# Nanobody variants against a Flavobacteriales carboxypeptidase regulatory-like domain-containing protein

Target, a carboxypeptidase regulatory-like domain-containing protein from a Flavobacteriales bacterium: MRILLTAFLVGQVLLSHAVQLRVFGPVTDLETRAPLADVLVRVYKDGVKQKVLHTGVNGHYSFVLDNGSSYILRFSLPGRVTKCYAIDTHGPSWEDDNRIVDLSIEMTLFPTVPGLDLTFFDLPMGIARFTPMTGYLSWNDTYAQDIRSEVDRLMAEVAHRRQAIAAVDQRTLHQ

Starting nanobody, numbered sequentially along the chain: QVQLQESGGGLVQAGGSLRLSCAASGNIFLIGTMGWYRQAPGKEREFVAAIDLDGSTKYADSVKGRFTISRDNAKNTVYLQMNSLKPEDTAVYYCASNGRRYWGQGTQVTVSS

Computed backbone of the complex, before any changes:
Amino acid sequence: MRILLTAFLVGQVLLSHAVQLRVFGPVTDLETRAPLADVLVRVYKDGVKQKVLHTGVNGHYSFVLDNGSSYILRFSLPGRVTKCYAIDTHGPSWEDDNRIVDLSIEMTLFPTVPGLDLTFFDLPMGIARFTPMTGYLSWNDTYAQDIRSEVDRLMAEVAHRRQAIAAVDQRTLHQ
Amino acid sequence: QVQLQESGGGLVQAGGSLRLSCAASGNIFLIGTMGWYRQAPGKEREFVAAIDLDGSTKYADSVKGRFTISRDNAKNTVYLQMNSLKPEDTAVYYCASNGRRYWGQGTQVTVSS
């Protein structure tokens, strides 16, 4: 009787042996680096929206991800360009591995710019890859290189147009 | 890298309907916003419809109320339901990834009067 109860409890603990990834970090303004509260964070697992939350007053988010899936995290705030990153949690895992692996990722958001097509930022800005044999996540360098030139070009255009808007706003403040 | 394949084009009489499909394949991470564009002979390619990962949609004024874009993220597929077709809808229809980085080969739609 008492031994059977102990065996049931041990059985349930054994069912939680999958490796877990926790992703967390701040969402910040690109220009000021100030934390952004109430950012909509949408988590997609294998192309299906699994979870929705908002950043707190400190601009932080946190999720625990499952092993063996493809994730996209999208970050949205009204008036700002939605950005995302991807996390690949596929890979060999040890059945007895019960580690929690922490990954800190800052997401920087910036305002939309009238007349500038910024839909390129719907592509992931990076793809993190879990490597179970080494126990850490790393960025996909090939993908990062593939998008780098277009990201740099667009960010230079954003900076240029924001300077022009700020100059006009300074002149109108005299009125 | 991502590959896009359109299907569902053809010949249809005015007032009829067609459903276009665009299947995405390749890398395990999908394109966020997907769209449909079209090009009639002698004209520039024009925007038709777009849908983001959450299902939010945008349409050209010329197709609003007649065309519906949808997606099935589990199948990596985007659809364009085209109703009340007109001869001026005749074009090659292209599926494109967000930012127009990846394009399909196109599918012909011909609407006879």

All structures and effects described here are computed predictions, and none has been confirmed by experiment.

1. With I28->T + G32->K, computed binding goes down relative to the starting nanobody, which remains the current lead. In CDR1 of the starting design, I28 only grazes target S70 and G32 only grazes target D122. The variant cannot be placed reliably on the target, so there are no new contacts to interpret, and neither edit can be singled out.

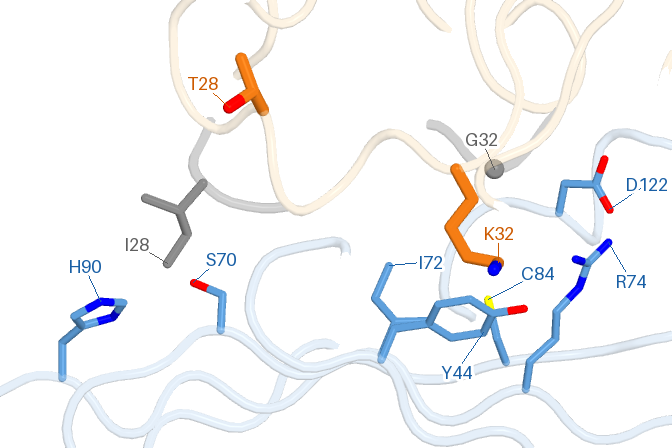
I28->T + G32->K near target S70, I72 and D122, with old side chains in gray, new ones in orange and target residues in blue. The close-ups each come from a single predicted structure, whose polar contacts are dashed; some don't hold up in repeat predictions, and the text doesn't count them.

2. N98->A increases predicted affinity by a large margin and becomes the current lead. In CDR3, N98 hydrogen-bonds to target T119, including its backbone, and lies against D122. Alanine gives up those bonds and rests against target D122 and L123. The nanobody shifts, and its F29 loses contact with target A86, I87 and D88. These losses do not explain a gain, but a smaller side chain may let the loop settle more comfortably, without the cost of stripping water from an amide.

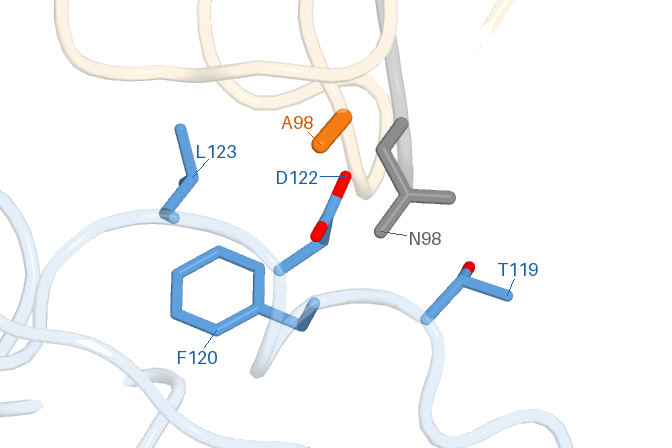
N98->A with target T119, F120, D122 and L123.

3. Computed binding goes up with L53->M + S56->D, and both CDR2 edits are carried forward. L53 contacts target Y44, whereas M53 also reaches I72. Position 56 has no lasting target contact with either residue. The pose moves again: binder F29 gains target I72, A86 and D88, while binder R101 leaves F120. Fuller nonpolar contact around I72 may account for the gain, although neither edit is tested alone here.

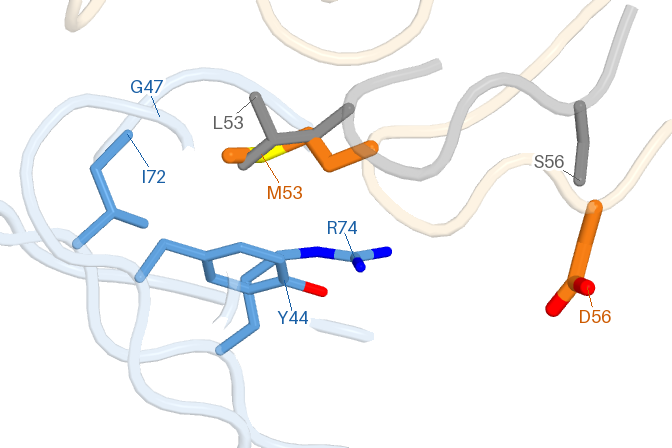
L53->M + S56->D with target Y44, G47, I72 and R74.

4. The pair T33->R + A98->G increases predicted affinity and gives the next lead. In CDR1, the hydrogen bonds from T33 to target D122 give way to a salt bridge, as the positive arginine meets the carboxylate. G98 retains only a light touch on target L123, where alanine lay against both D122 and L123. Elsewhere, binder L30 picks up target P124 and M53 loses I72. The charge pairing is a plausible contributor, but its effect cannot be separated from that of the glycine.

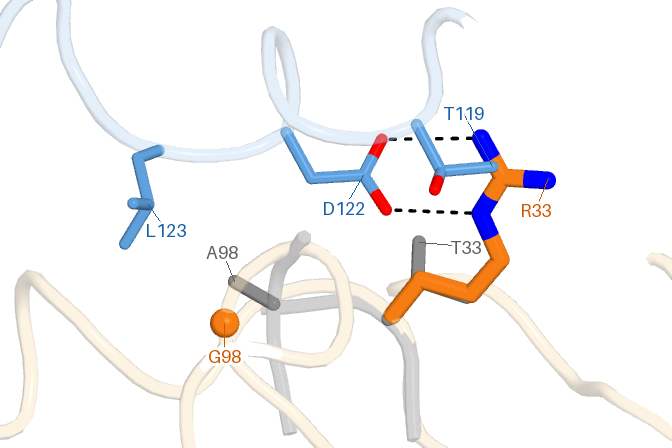
T33->R + A98->G with target T119, D122 and L123.

5. For D52->N, computed binding goes up, and the edit joins the current lead. This CDR2 position is peripheral: aspartate brushes target R74, and asparagine brushes R74 and D122. The larger changes are in other binder residues. M53 gains a backbone hydrogen bond to target Y44 and recovers I72. R33 gains contact with T119 but loses its salt bridge to D122, and L30 leaves L123 and P124. Removing a negative charge near target D122 may permit a better seating of CDR2.

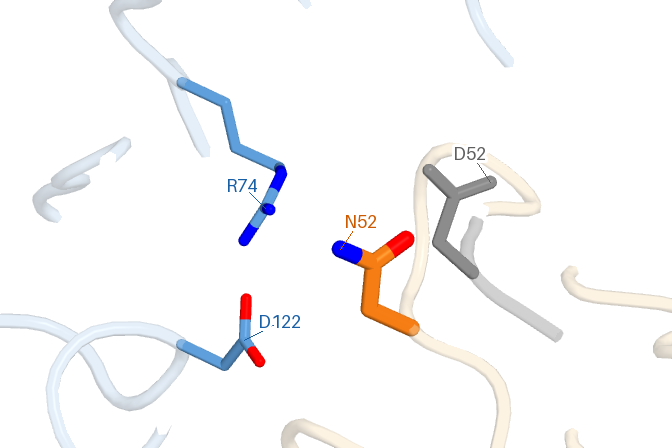
D52->N with target R74 and D122.

6. Predicted affinity decreases sharply with F29->L + R33->L, and the current lead stands. In CDR1, F29 spreads across target S70, I72, A86, I87, D88 and I127, a patch of strand residues. The smaller leucine no longer reaches I87 or D88. L33 stays against target D122 but loses T119, and its nonpolar side chain cannot replace the hydrogen bond that arginine makes there. Either loss could be costly, and both may contribute.

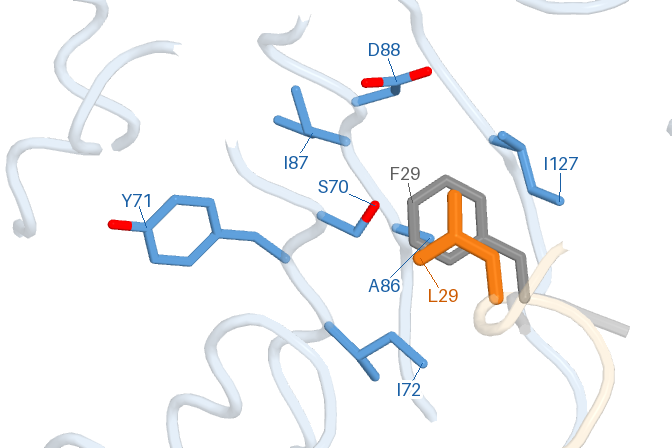
F29->L with target S70, I72, A86, I87, D88 and I127.

7. R33->S + G99->A leaves computed binding about level, so neither edit is kept. S33 trades the hydrogen bond to target T119 for one to D122. In CDR3, A99 makes firmer contact with target F120, which glycine only skims, and binder R100 gains a salt bridge to target D117. A small hydrogen-bonding residue therefore seems acceptable at position 33, unless the alanine is offsetting a loss.

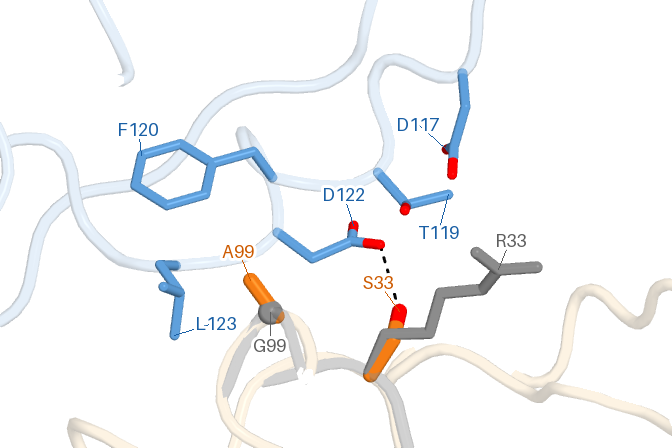
R33->S + G99->A with target D117, T119, F120, D122 and L123.

8. With L30->I, predicted affinity is essentially unchanged, and the current lead keeps its leucine. Both side chains lie against target Y143, on a helix, and they offer its ring a similar amount of nonpolar surface. The salt bridge from binder R100 to target D117 appears again, with no evident net benefit.

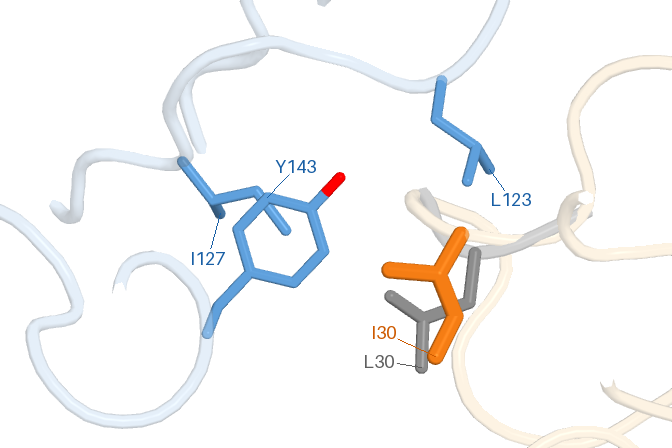
L30->I with target L123, I127 and Y143.

9. Reversing an earlier edit, M53->L makes no appreciable difference to computed binding, and methionine stays. Leucine keeps the backbone hydrogen bond to target Y44 and the contacts with Y44, I72 and R74. Either hydrophobic side chain appears to fill this site. The gain in variant 3 may thus owe something to S56->D, or to the surroundings of position 53 in that earlier design.

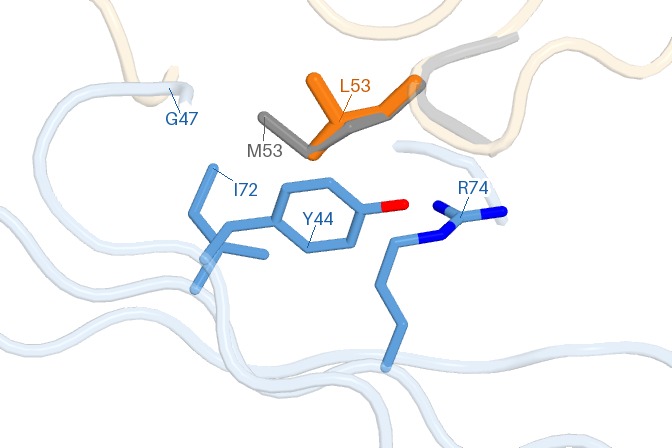
M53->L with target Y44, G47, I72 and R74.

10. Computed binding goes down steeply for F29->N + N52->E, and the pair is discarded. The small, polar N29 holds only target I72 and A86 from the patch that phenylalanine covers. E52 forms a salt bridge with target R74, and binder R33 regains its bridge to D122. However, binder M53 loses R74 and its backbone bond to Y44, and D54 loses close contact with R42. The new ion pairs apparently cannot make up for the missing ring and a looser CDR2.

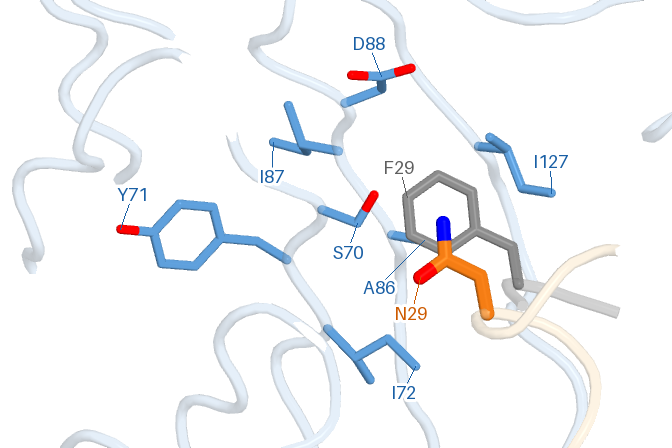
F29->N with target S70, I72, A86, I87, D88 and I127.

11. F29->L + I31->P brings a large decrease in predicted affinity, leaving the current lead in place. L29 retains only target I72. P31 contacts target I72 and P124, where isoleucine merely skims L123. The nanobody shifts, separating its L30 from target Y143 and costing M53 its backbone bond to Y44, despite new salt bridges to target K49 and D117. Proline restricts the backbone and may reshape CDR1, compounding the loss of the aromatic ring.

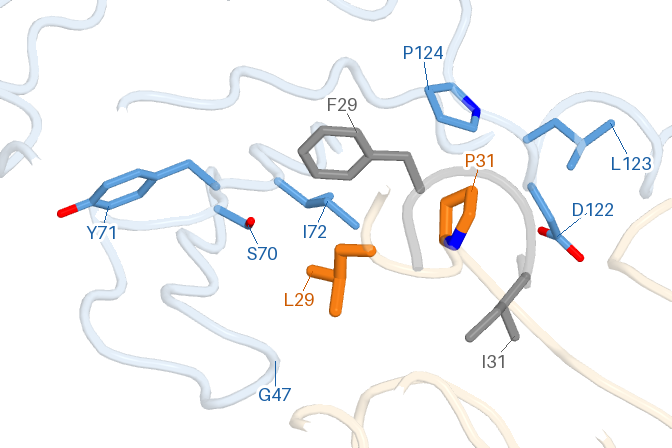
F29->L + I31->P with target S70, I72, L123 and P124.

12. With L30->F + D54->S, computed binding goes far down, and neither edit is adopted. In the current lead, CDR2 residue D54 forms salt bridges with target R42 and R74 and a hydrogen bond with Y44, while L30 rests on Y143. The variant has no dependable modelled arrangement. Serine lacks the charge to pair with the arginines, and phenylalanine may be too bulky beside Y143, but both explanations are inferences from the lead.

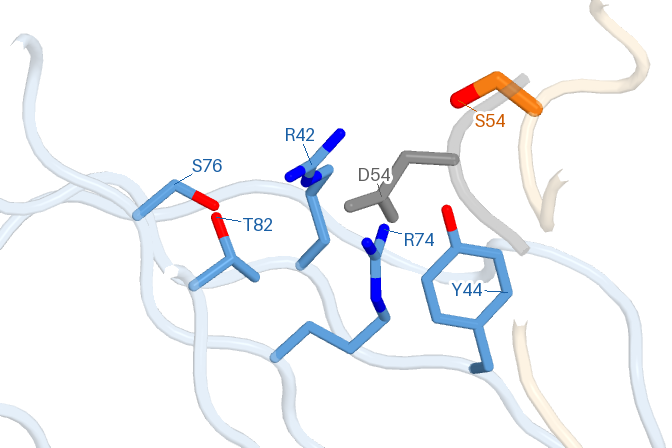
D54->S with target R42, Y44 and R74.

13. Predicted affinity decreases greatly with I28->Q + F29->K, so the current lead is retained. Its I28 lies against target S70, next to the broad footprint of F29. With both residues made polar, the prediction settles on no trustworthy complex. A charged lysine is probably a poor match for the nonpolar surface of target I72, A86 and I127, although the glutamine may share responsibility.

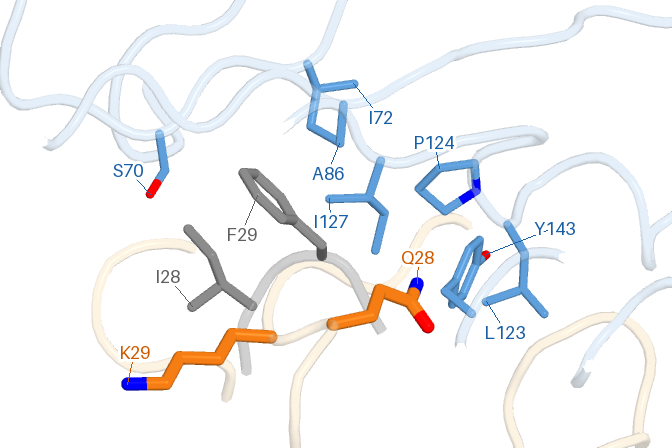
I28->Q + F29->K with target S70, I72, A86 and I127.

14. For F29->M + L30->N, computed binding goes down heavily, and the variant is set aside. M29 keeps target S70, A86, I87 and D88 but misses I72 and I127. N30 leaves target Y143 and only brushes L123 and P124. The pose shifts, and binder M53 again loses its backbone bond to Y44. A flexible chain and a polar amide seem unable to hold CDR1 as the ring and leucine do.

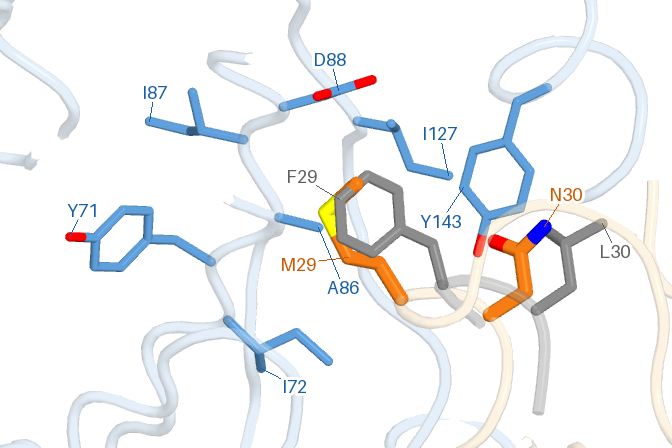
F29->M + L30->N with target I72, A86, I87, D88, I127 and Y143.

15. R33->K decreases predicted affinity, and arginine stays. Lysine preserves the positive charge and still lies against target T119 and D122, but the hydrogen bond to T119 disappears. The salt bridge that binder R100 gains with target D117 does not compensate. Taken with the serine of variant 7, this suggests that a well-placed hydrogen bond matters more at position 33 than charge alone.

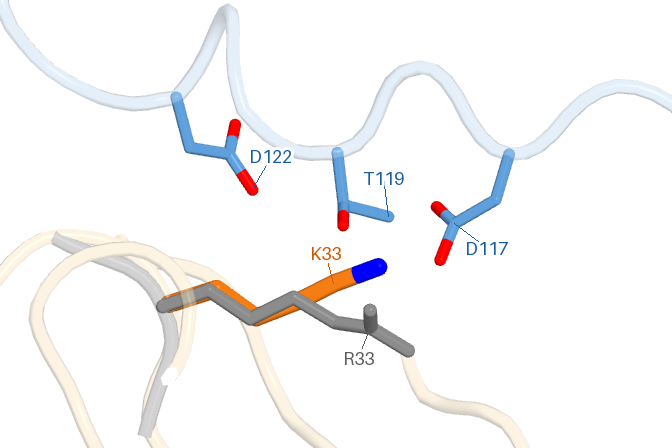
R33->K with target D117, T119 and D122.

The best design overall is variant 5, which carries T33->R + D52->N + L53->M + S56->D + N98->G. Its modelled interface is confident, and its predicted affinity is far above that of the starting nanobody.

Final sequence: QVQLQESGGGLVQAGGSLRLSCAASGNIFLIGRMGWYRQAPGKEREFVAAINMDGDTKYADSVKGRFTISRDNAKNTVYLQMNSLKPEDTAVYYCASGGRRYWGQGTQVTVSS

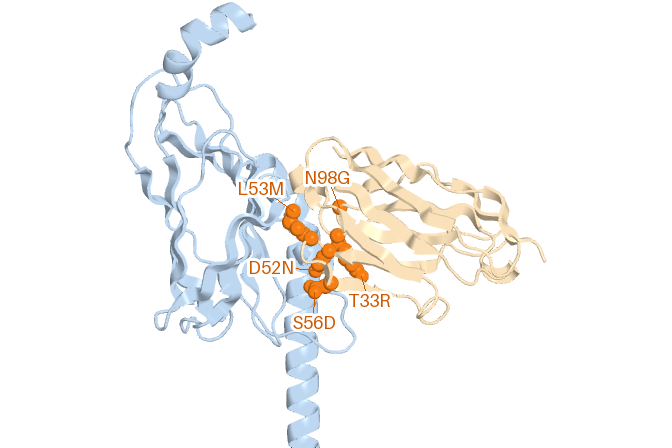
The final complex, with the target in pale blue, the nanobody in pale orange and the side chains that differ from the start as orange spheres.

Against this target, the predictions favor a nonpolar stretch of CDR1 built around phenylalanine at binder position 29, covering the strand patch that includes target I72, A86 and I127. Every variant replacing it fares far worse, though each also carries a second edit. Beside it, they favor retaining I28 against target S70, and leucine or isoleucine at position 30 against Y143. Position 33 is best served by a hydrogen-bonding partner for target T119 or D122.

In CDR2, the predictions favor neutral asparagine at 52, methionine or leucine at 53 against target Y44 and I72, and keeping D54 paired with target R42 and R74. In CDR3, they favor a small residue at 98 over asparagine. They argue against polar replacements in the nonpolar stretch of CDR1, and against gaining salt bridges at the expense of the F29 footprint or the backbone bond from position 53 to target Y44.